Client: How does a binder cover a site where exposed hydrophobic side chains lie among both acidic and basic ones? The target is the chemotaxis protein CheW from Natrialbaceae.

Target sequence: MASAGNDDGSTTDDRVTVLTFDLDGDRYCVRTESVASVLGVTDEDAIATADDPWNAGVVSVSGNRIRVVDLPRAFNSTARTASRIDAPKLLVFSLTDGDGDYYGWLVDDVDVTRTVRTSSVEPTRTSTHTRHVKGRFDLDGETVVWLDERAIHG

Starting minibinder: SLTRLEFKLLYYDTYFEVGYAFRSGESEKKLEEYRAYVRREYKGDPEALRYILEHIEEIVREYEEWRRR

Predicted starting complex, target first:
Amino acid sequence: MASAGNDDGSTTDDRVTVLTFDLDGDRYCVRTESVASVLGVTDEDAIATADDPWNAGVVSVSGNRIRVVDLPRAFNSTARTASRIDAPKLLVFSLTDGDGDYYGWLVDDVDVTRTVRTSSVEPTRTSTHTRHVKGRFDLDGETVVWLDERAIHG
Amino acid sequence: SLTRLEFKLLYYDTYFEVGYAFRSGESEKKLEEYRAYVRREYKGDPEALRYILEHIEEIVREYEEWRRR
């Protein structure tokens, strides 16, 4: 039978460590624990044509296949991240899809790891309807949107 | 009214939901369910409702174009 979670009942001390990144003029974060690696994209022609509109291609790194997800395509940008940014980063998650490929998000840059209090998370104006957004923080005077990478990957 | 960032987040959400529908193998059924959900959920926000429904069709066309390759 399913076991109870590891609740200790202390919500005022709850913290989350997040990794921040920039994408198309806005700042986002995901839980650092979900991230396996951050890679520089060195050969954009190696991003093969995907047969799935969810991704911009697949790359192989050290024998691992990484499904590349280009979020700016989804925002209806006129340009892909690789076209706008000379040296984008690939934010690789630990989770794999049903074929054993890792997910990697193509982003403008990856910034820092920060630990924040979960009590400082505020709802976005649409977050009650948006399952892919956990909320937002104010970090050094900037809004940072906290994305739910597990919800996004399905 | 919604801000630029809020529209951007709605678009991301819509894009992911259409993607789930196509990956399910029952895209027509799942898209119908998603449209019904959106109409119910955003009933009081016609600006967001119109935005989502309009972009579902755009994103579906994108998926269909990919499948022809």
């Amino acid at each position: 039978m399913a076991s109870a979670g590891n609740d200790d009942g202390s919500t005022t001390d709850d913290r989350v460590t997040v990794l921040t990144f920039d994408l198309d003029g806005d700042r986002y974060c995901v839980r650092t624990e979900s991230v396996a690696s951050v890679l520089g994209v060195t050969d954009e022609d190696a991003i093969a044509t995907a047969d799935d509109p969810w991704n911009a291609g697949v790359v192989s790194v050290s024998g691992n296949r990484i499904r590349v997800v280009d979020l700016p395509r989804a925002f209806n940008s006129t340009a892909r991240t690789a076209s706008r940014i000379d040296a984008p980063k690939l934010l690789v998650f630990s989770l794999t899809d049903g074929d054993g490929d890792y997910y990697g998000w193509l982003v403008d840059d990856v910034d820092v790891t920060r630990t924040v209090r979960t009590s400082s998370v505020e709802p976005t104006r649409t977050s009650t309807h948006t399952r892919h957004v956990k909320g937002r923080f104010d970090l050094d005077g900037e809004t940072v949107v906290w994305l739910d990478e597990r919800a996004i990957h399905g | 009214s919604l801000t630029r960032l809020e529209f951007k987040l709605l678009y991301y959400d819509t894009y992911f939901e259409v993607g789930y529908a196509f990956r399910s193998g029952e895209s027509e059924k799942k898209l119908e369910e998603y449209r019904a959900y959106v109409r119910r959920e955003y009933k009081g926000d016609p600006e967001a409702l119109r935005y989502i429904l309009e972009h579902i069709e755009e994103i579906v066309r994108e998926y269909e174009e990919w499948r022809r390759r």

Consultant: It has to bury the nonpolar surface while accommodating the charges around it. All structures and binding effects here are computed, not measured. Each variant is compared with the template, the best design so far.

Client: Is it true that L5Y/Y12F/R23Y leaves binding unaffected?

Consultant: No, predicted binding drops. Binder Phe12 reaches further than tyrosine, to target Leu71, Val133 and Ile152, and binder Tyr23 hydrogen-bonds to target Asp52, but position 5 loses target Asp26. No single replacement can be blamed, and the template stays.

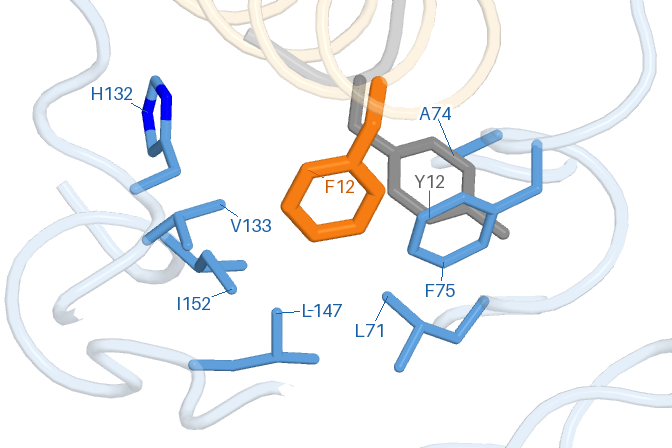
Y12F near target Leu71, Phe75 and Ile152, with the old side chain gray, the new orange and target residues blue. Throughout, dashed lines are the polar contacts of just the one model drawn; the discussion ignores those that don't recur across predictions.

Client: True or false: E6D binds less tightly than the template.

Consultant: False; computed binding is roughly equal. Either acid on the binder's first helix rests against target Arg125, so length seems unimportant. Glu6 stays.

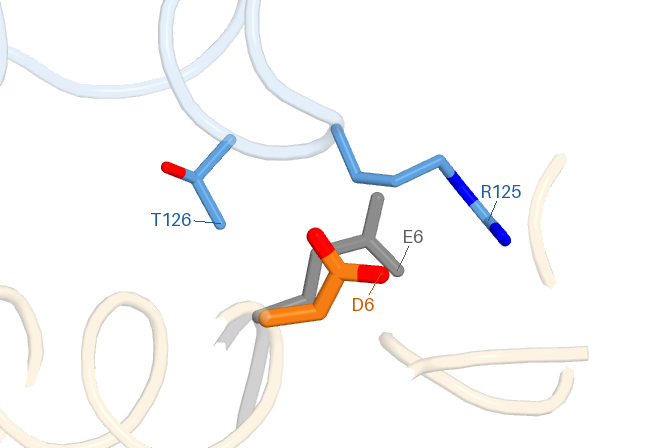
E6D beside target Arg125 and Thr126.

Client: Does Y15E/E58Y/Y63L leave binding unchanged?

Consultant: No, predicted binding falls sharply, and no reliable pose emerges. In the template, binder Tyr15 touches target Ala74, binder Tyr63 meets target Pro53 and hydrogen-bonds to Trp54, and binder Glu58 has no steady partner. Losing the rings may be the cost.

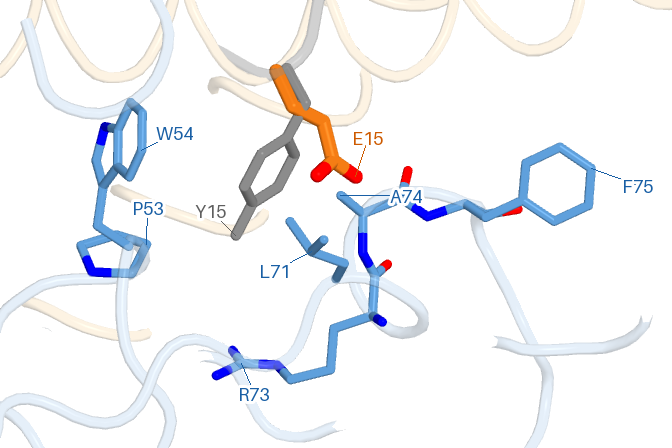
Y15E laid onto the template's pose, near target Trp54, Ala74 and Phe75.

Client: Imagine changing only Y20R. How does affinity compare?

Consultant: It is predicted to be comparable. Like tyrosine, binder Arg20 hydrogen-bonds to target His132 and the Ala151 backbone. It trades the backbone of Ile152 for that of Gly154 and approaches the target's positive Arg131, so gains and losses may cancel. Tyr20 stays.

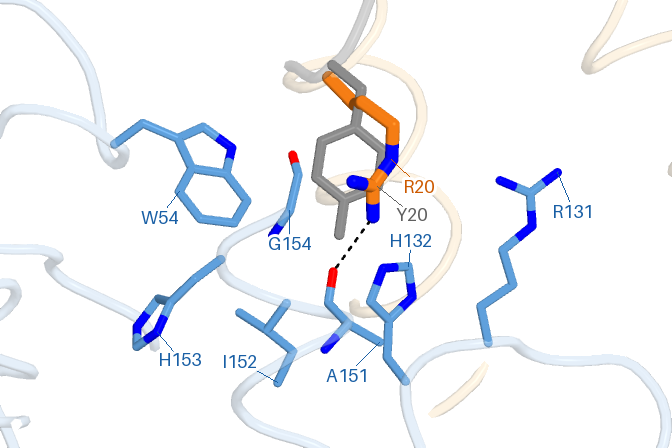
Y20R among target Arg131, His132, Ala151 and Gly154.

Client: Is L9I/Y12I/K29R a gain or a loss?

Consultant: Seemingly a gain in the prediction, and it becomes the template. Binder Ile9 adds target Val133 to Val145. Binder Ile12 keeps target Phe75 and exchanges Ala74 for Tyr28, while binder Asp13 gains hydrogen bonds to the target backbone at Arg131 and His132. Position 29 has no steady contact either way. The isoleucines may seat the helix better, though neither is tested alone.

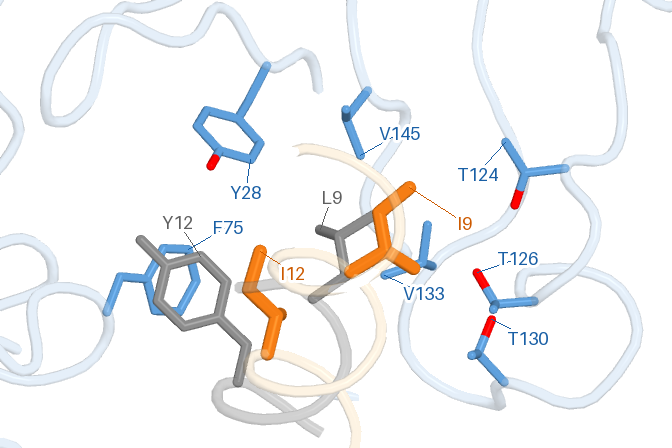
Y12I and L9I near target Tyr28, Phe75, Val133 and Val145.

Client: Does D13V/E17K/Y34K retain less affinity than this template?

Consultant: Yes, far less is predicted, and the pose becomes uncertain. Valine cannot make binder Asp13's side-chain hydrogen bonds, and lysine reverses the charge of binder Glu17, which pairs with target Arg131. Binder Tyr34 has no steady contact. Losing the acids is a plausible cause, but their shares are unknown.

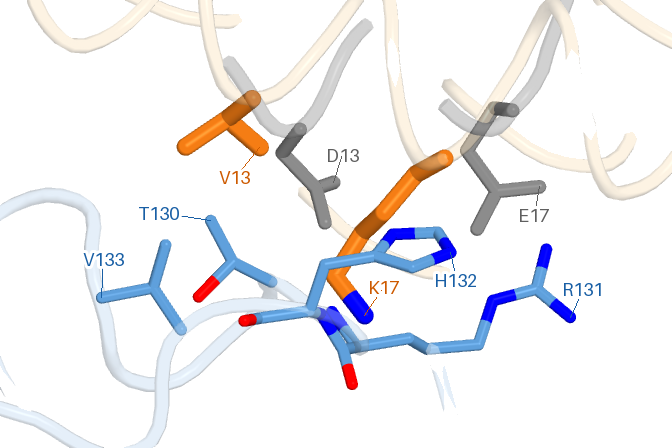
D13V and E17K laid onto the template's pose, near target Thr130, Arg131 and His132.

Client: Is it true that Y20R leaves this template's binding unaffected?

Consultant: No, predicted binding rises, and Arg20 is carried forward. Here binder Tyr20 only grazes target Gly154, whereas arginine hydrogen-bonds to the Ala151 backbone and lies against Arg131 despite their like charges. The same replacement probably helps now because the tyrosine has less to lose.

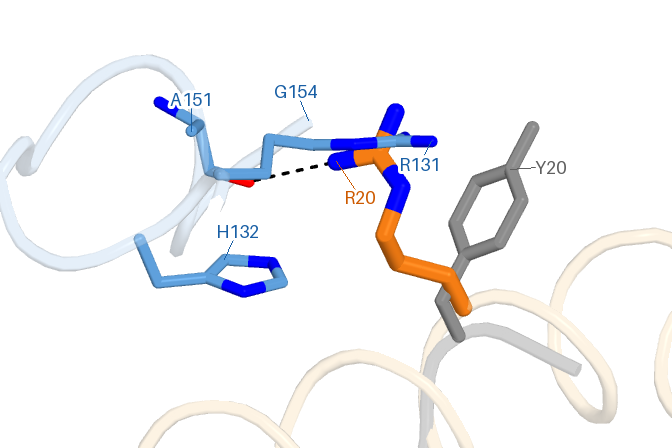
Y20R near target Arg131, Ala151 and Gly154.

Client: True or false: I12S binds less tightly.

Consultant: True, as modelled. Binder Ser12 keeps target Phe75 and hydrogen-bonds to His132, but loses Tyr28, and binder Asp13 loses its bonds to the target backbone. A small polar group seems a poor substitute for hydrophobic bulk.

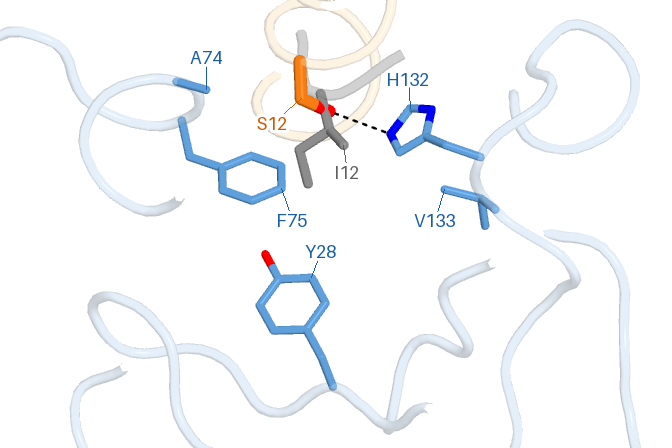
I12S near target Tyr28, Phe75 and His132.

Client: Does L2V/Y11K/E17S leave binding unchanged?

Consultant: No, computed binding goes down. Binder position 2 still touches target Arg125, and binder Lys11 keeps target Phe75, adding a bond to its backbone. Binder Ser17, however, forfeits the salt bridge to target Arg131. That loss or the missing ring could be responsible.

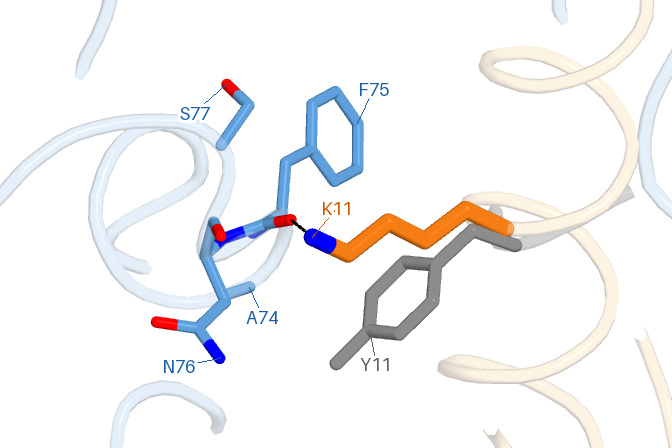
Y11K beside target Phe75 and Asn76.

Client: Imagine the template with L2F/K8E/E41Q. How does affinity compare?

Consultant: Predicted affinity is lower. Binder Phe2 adds target Thr126, and binder Gln41 preserves the hydrogen bond to target His129. Binder Glu8 bonds to target Tyr28 but turns a salt bridge with Asp26 into a meeting of like charges, the likeliest cost.

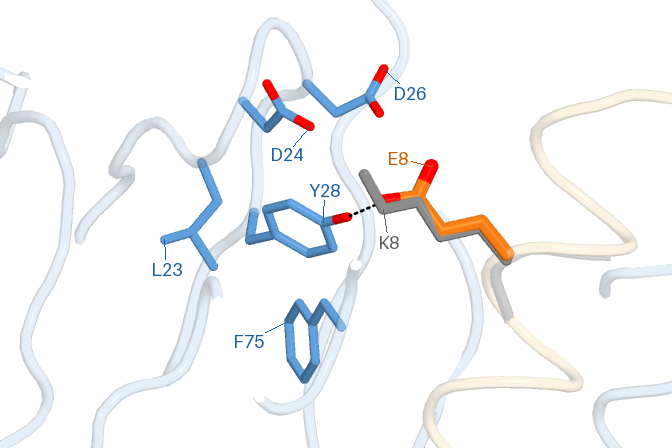
K8E near target Asp24, Asp26 and Tyr28.

Client: Is Y11I a gain or a loss?

Consultant: A large predicted loss. Binder Ile11 keeps target Phe75 and adds Ala74, while binder Phe16 loses Phe75 and binder Arg20 no longer rests on target Arg131. Perhaps the aromatic ring helps position the helix, but the contacts hardly explain so large a drop.

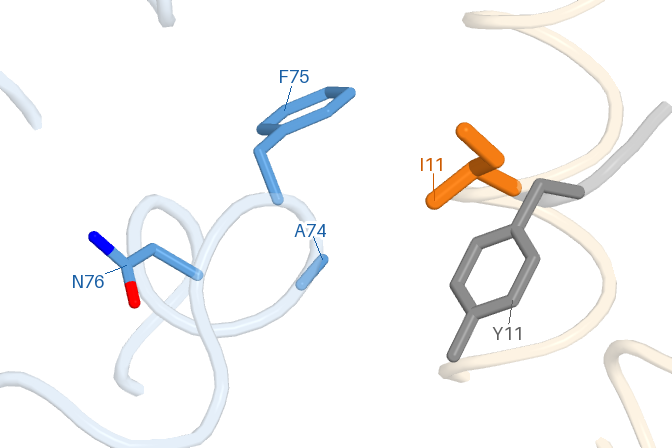
Y11I beside target Ala74, Phe75 and Asn76.

Client: Does Y37R retain less affinity?

Consultant: No, about the same is expected. On the binder's second helix, arginine gives up a hydrogen bond to the target's His129 backbone and approaches the positive Arg131. That bond appears dispensable, though Tyr37 stays.

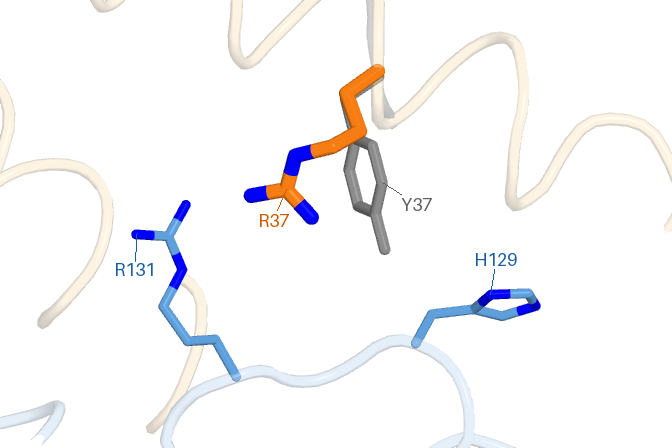
Y37R near target His129 and Arg131.

Client: Is it true that R23L leaves binding unaffected?

Consultant: No, modelled binding drops. Both binder side chains lie against target Trp54. Arginine's flat, charged tip may suit the indole ring better than leucine does, although the contacts do not establish that.

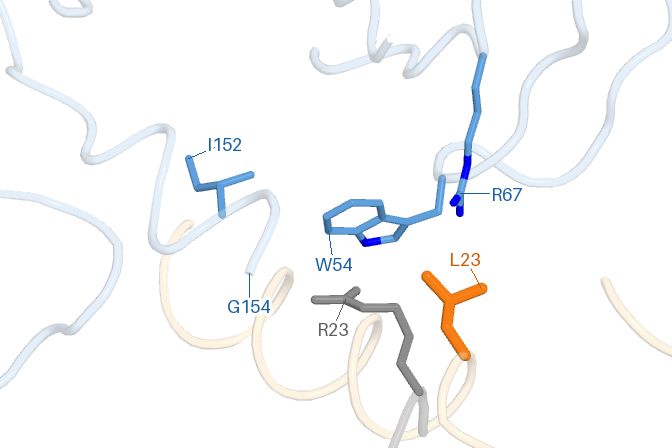
R23L beside target Trp54 and Ile152.

Client: True or false: R69S binds less tightly.

Consultant: False; predicted binding is roughly equal. The binder's last residue loses its salt bridge to target Asp51, but a pairing at a flexible chain end may be worth little. The template is unchanged.

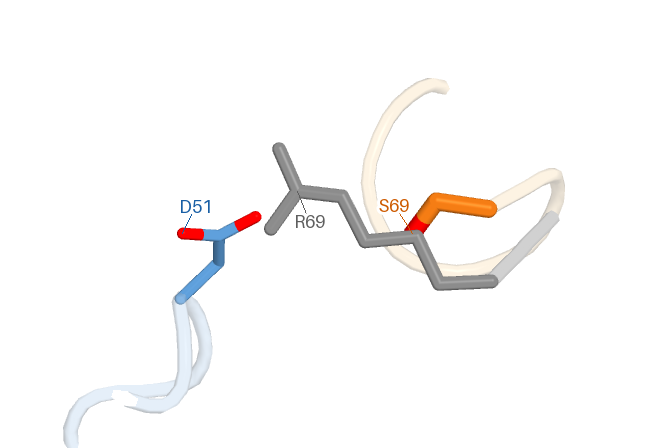
R69S near target Asp51.

Client: Does I9Q/Y15K/D45I leave binding unchanged?

Consultant: No, computed binding falls steeply. Binder Gln9 hydrogen-bonds to target Thr124 but loses Val145, as does binder Leu5. Binder Lys15 bonds to the target's Ala74 backbone in place of the ring's packing, and binder Ile45 cannot form a salt bridge with target Arg125. The new polar bonds probably fail to repay the lost packing.

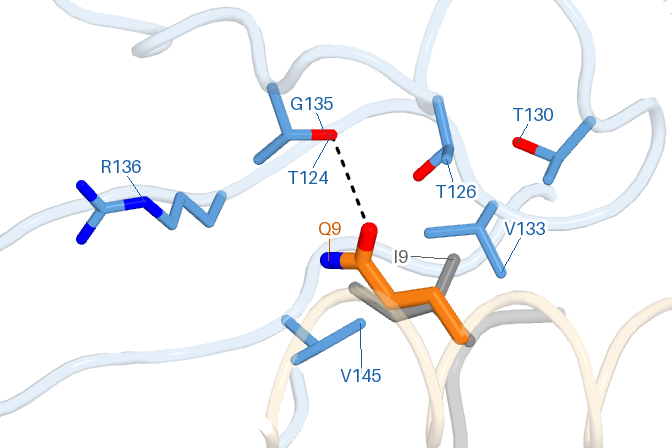
I9Q among target Thr124, Val133 and Val145.

Client: Imagine Y15F/E41F/D45N instead. How does affinity compare?

Consultant: It is predicted to be comparable, so the template stands. Binder Phe15 keeps target Ala74 and adds Pro53. Binder Phe41 touches target His129 without a hydrogen bond, and binder Asn45 lets go of target Arg125. Those polar contacts and the tyrosine hydroxyl seem dispensable, unless the new packing offsets their loss.

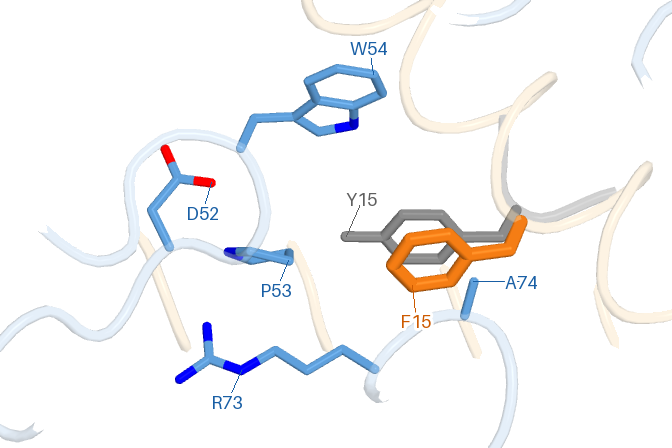
Y15F near target Pro53, Trp54 and Ala74.

Client: Which design is best overall?

Consultant: The one carrying L9I/Y12I/Y20R/K29R, predicted to bind far better than the start, with a confidently modelled interface.

Final sequence: SLTRLEFKILYIDTYFEVGRAFRSGESERKLEEYRAYVRREYKGDPEALRYILEHIEEIVREYEEWRRR

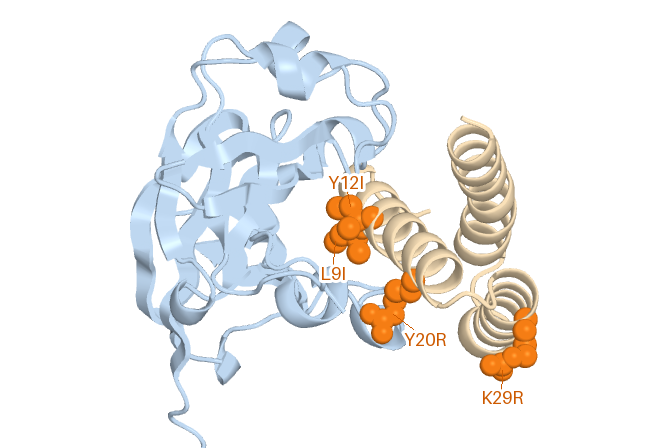
The final complex, with the target pale blue, the binder pale orange and side chains that differ from the start as orange spheres.

Client: What does this target want from a binder?

Consultant: The predictions favor an interface carried by the first helix. Its hydrophobic core has binder Ile9 against target Val133 and Val145, binder Ile12 against target Tyr28 and Phe75, and binder Phe16, never varied, against target Trp54 and Ile152. Beside them, they favor tyrosine at binder position 11 and probably an aromatic ring at 15.

Around that core, they favor binder Lys8 facing target Asp26, and binder Asp13 and Glu17 facing target His132 and Arg131, although that evidence comes from combined replacements. Arginine suits binder position 23 and, once the isoleucines are in place, position 20. Binder positions 6, 37 and 69 look more tolerant, and perhaps 41 and 45 too.

They argue against polar side chains at binder positions 9 and 12, charges at 15, charge reversals at 8 and 17, and aliphatic substitutes for binder Tyr11 or Arg23.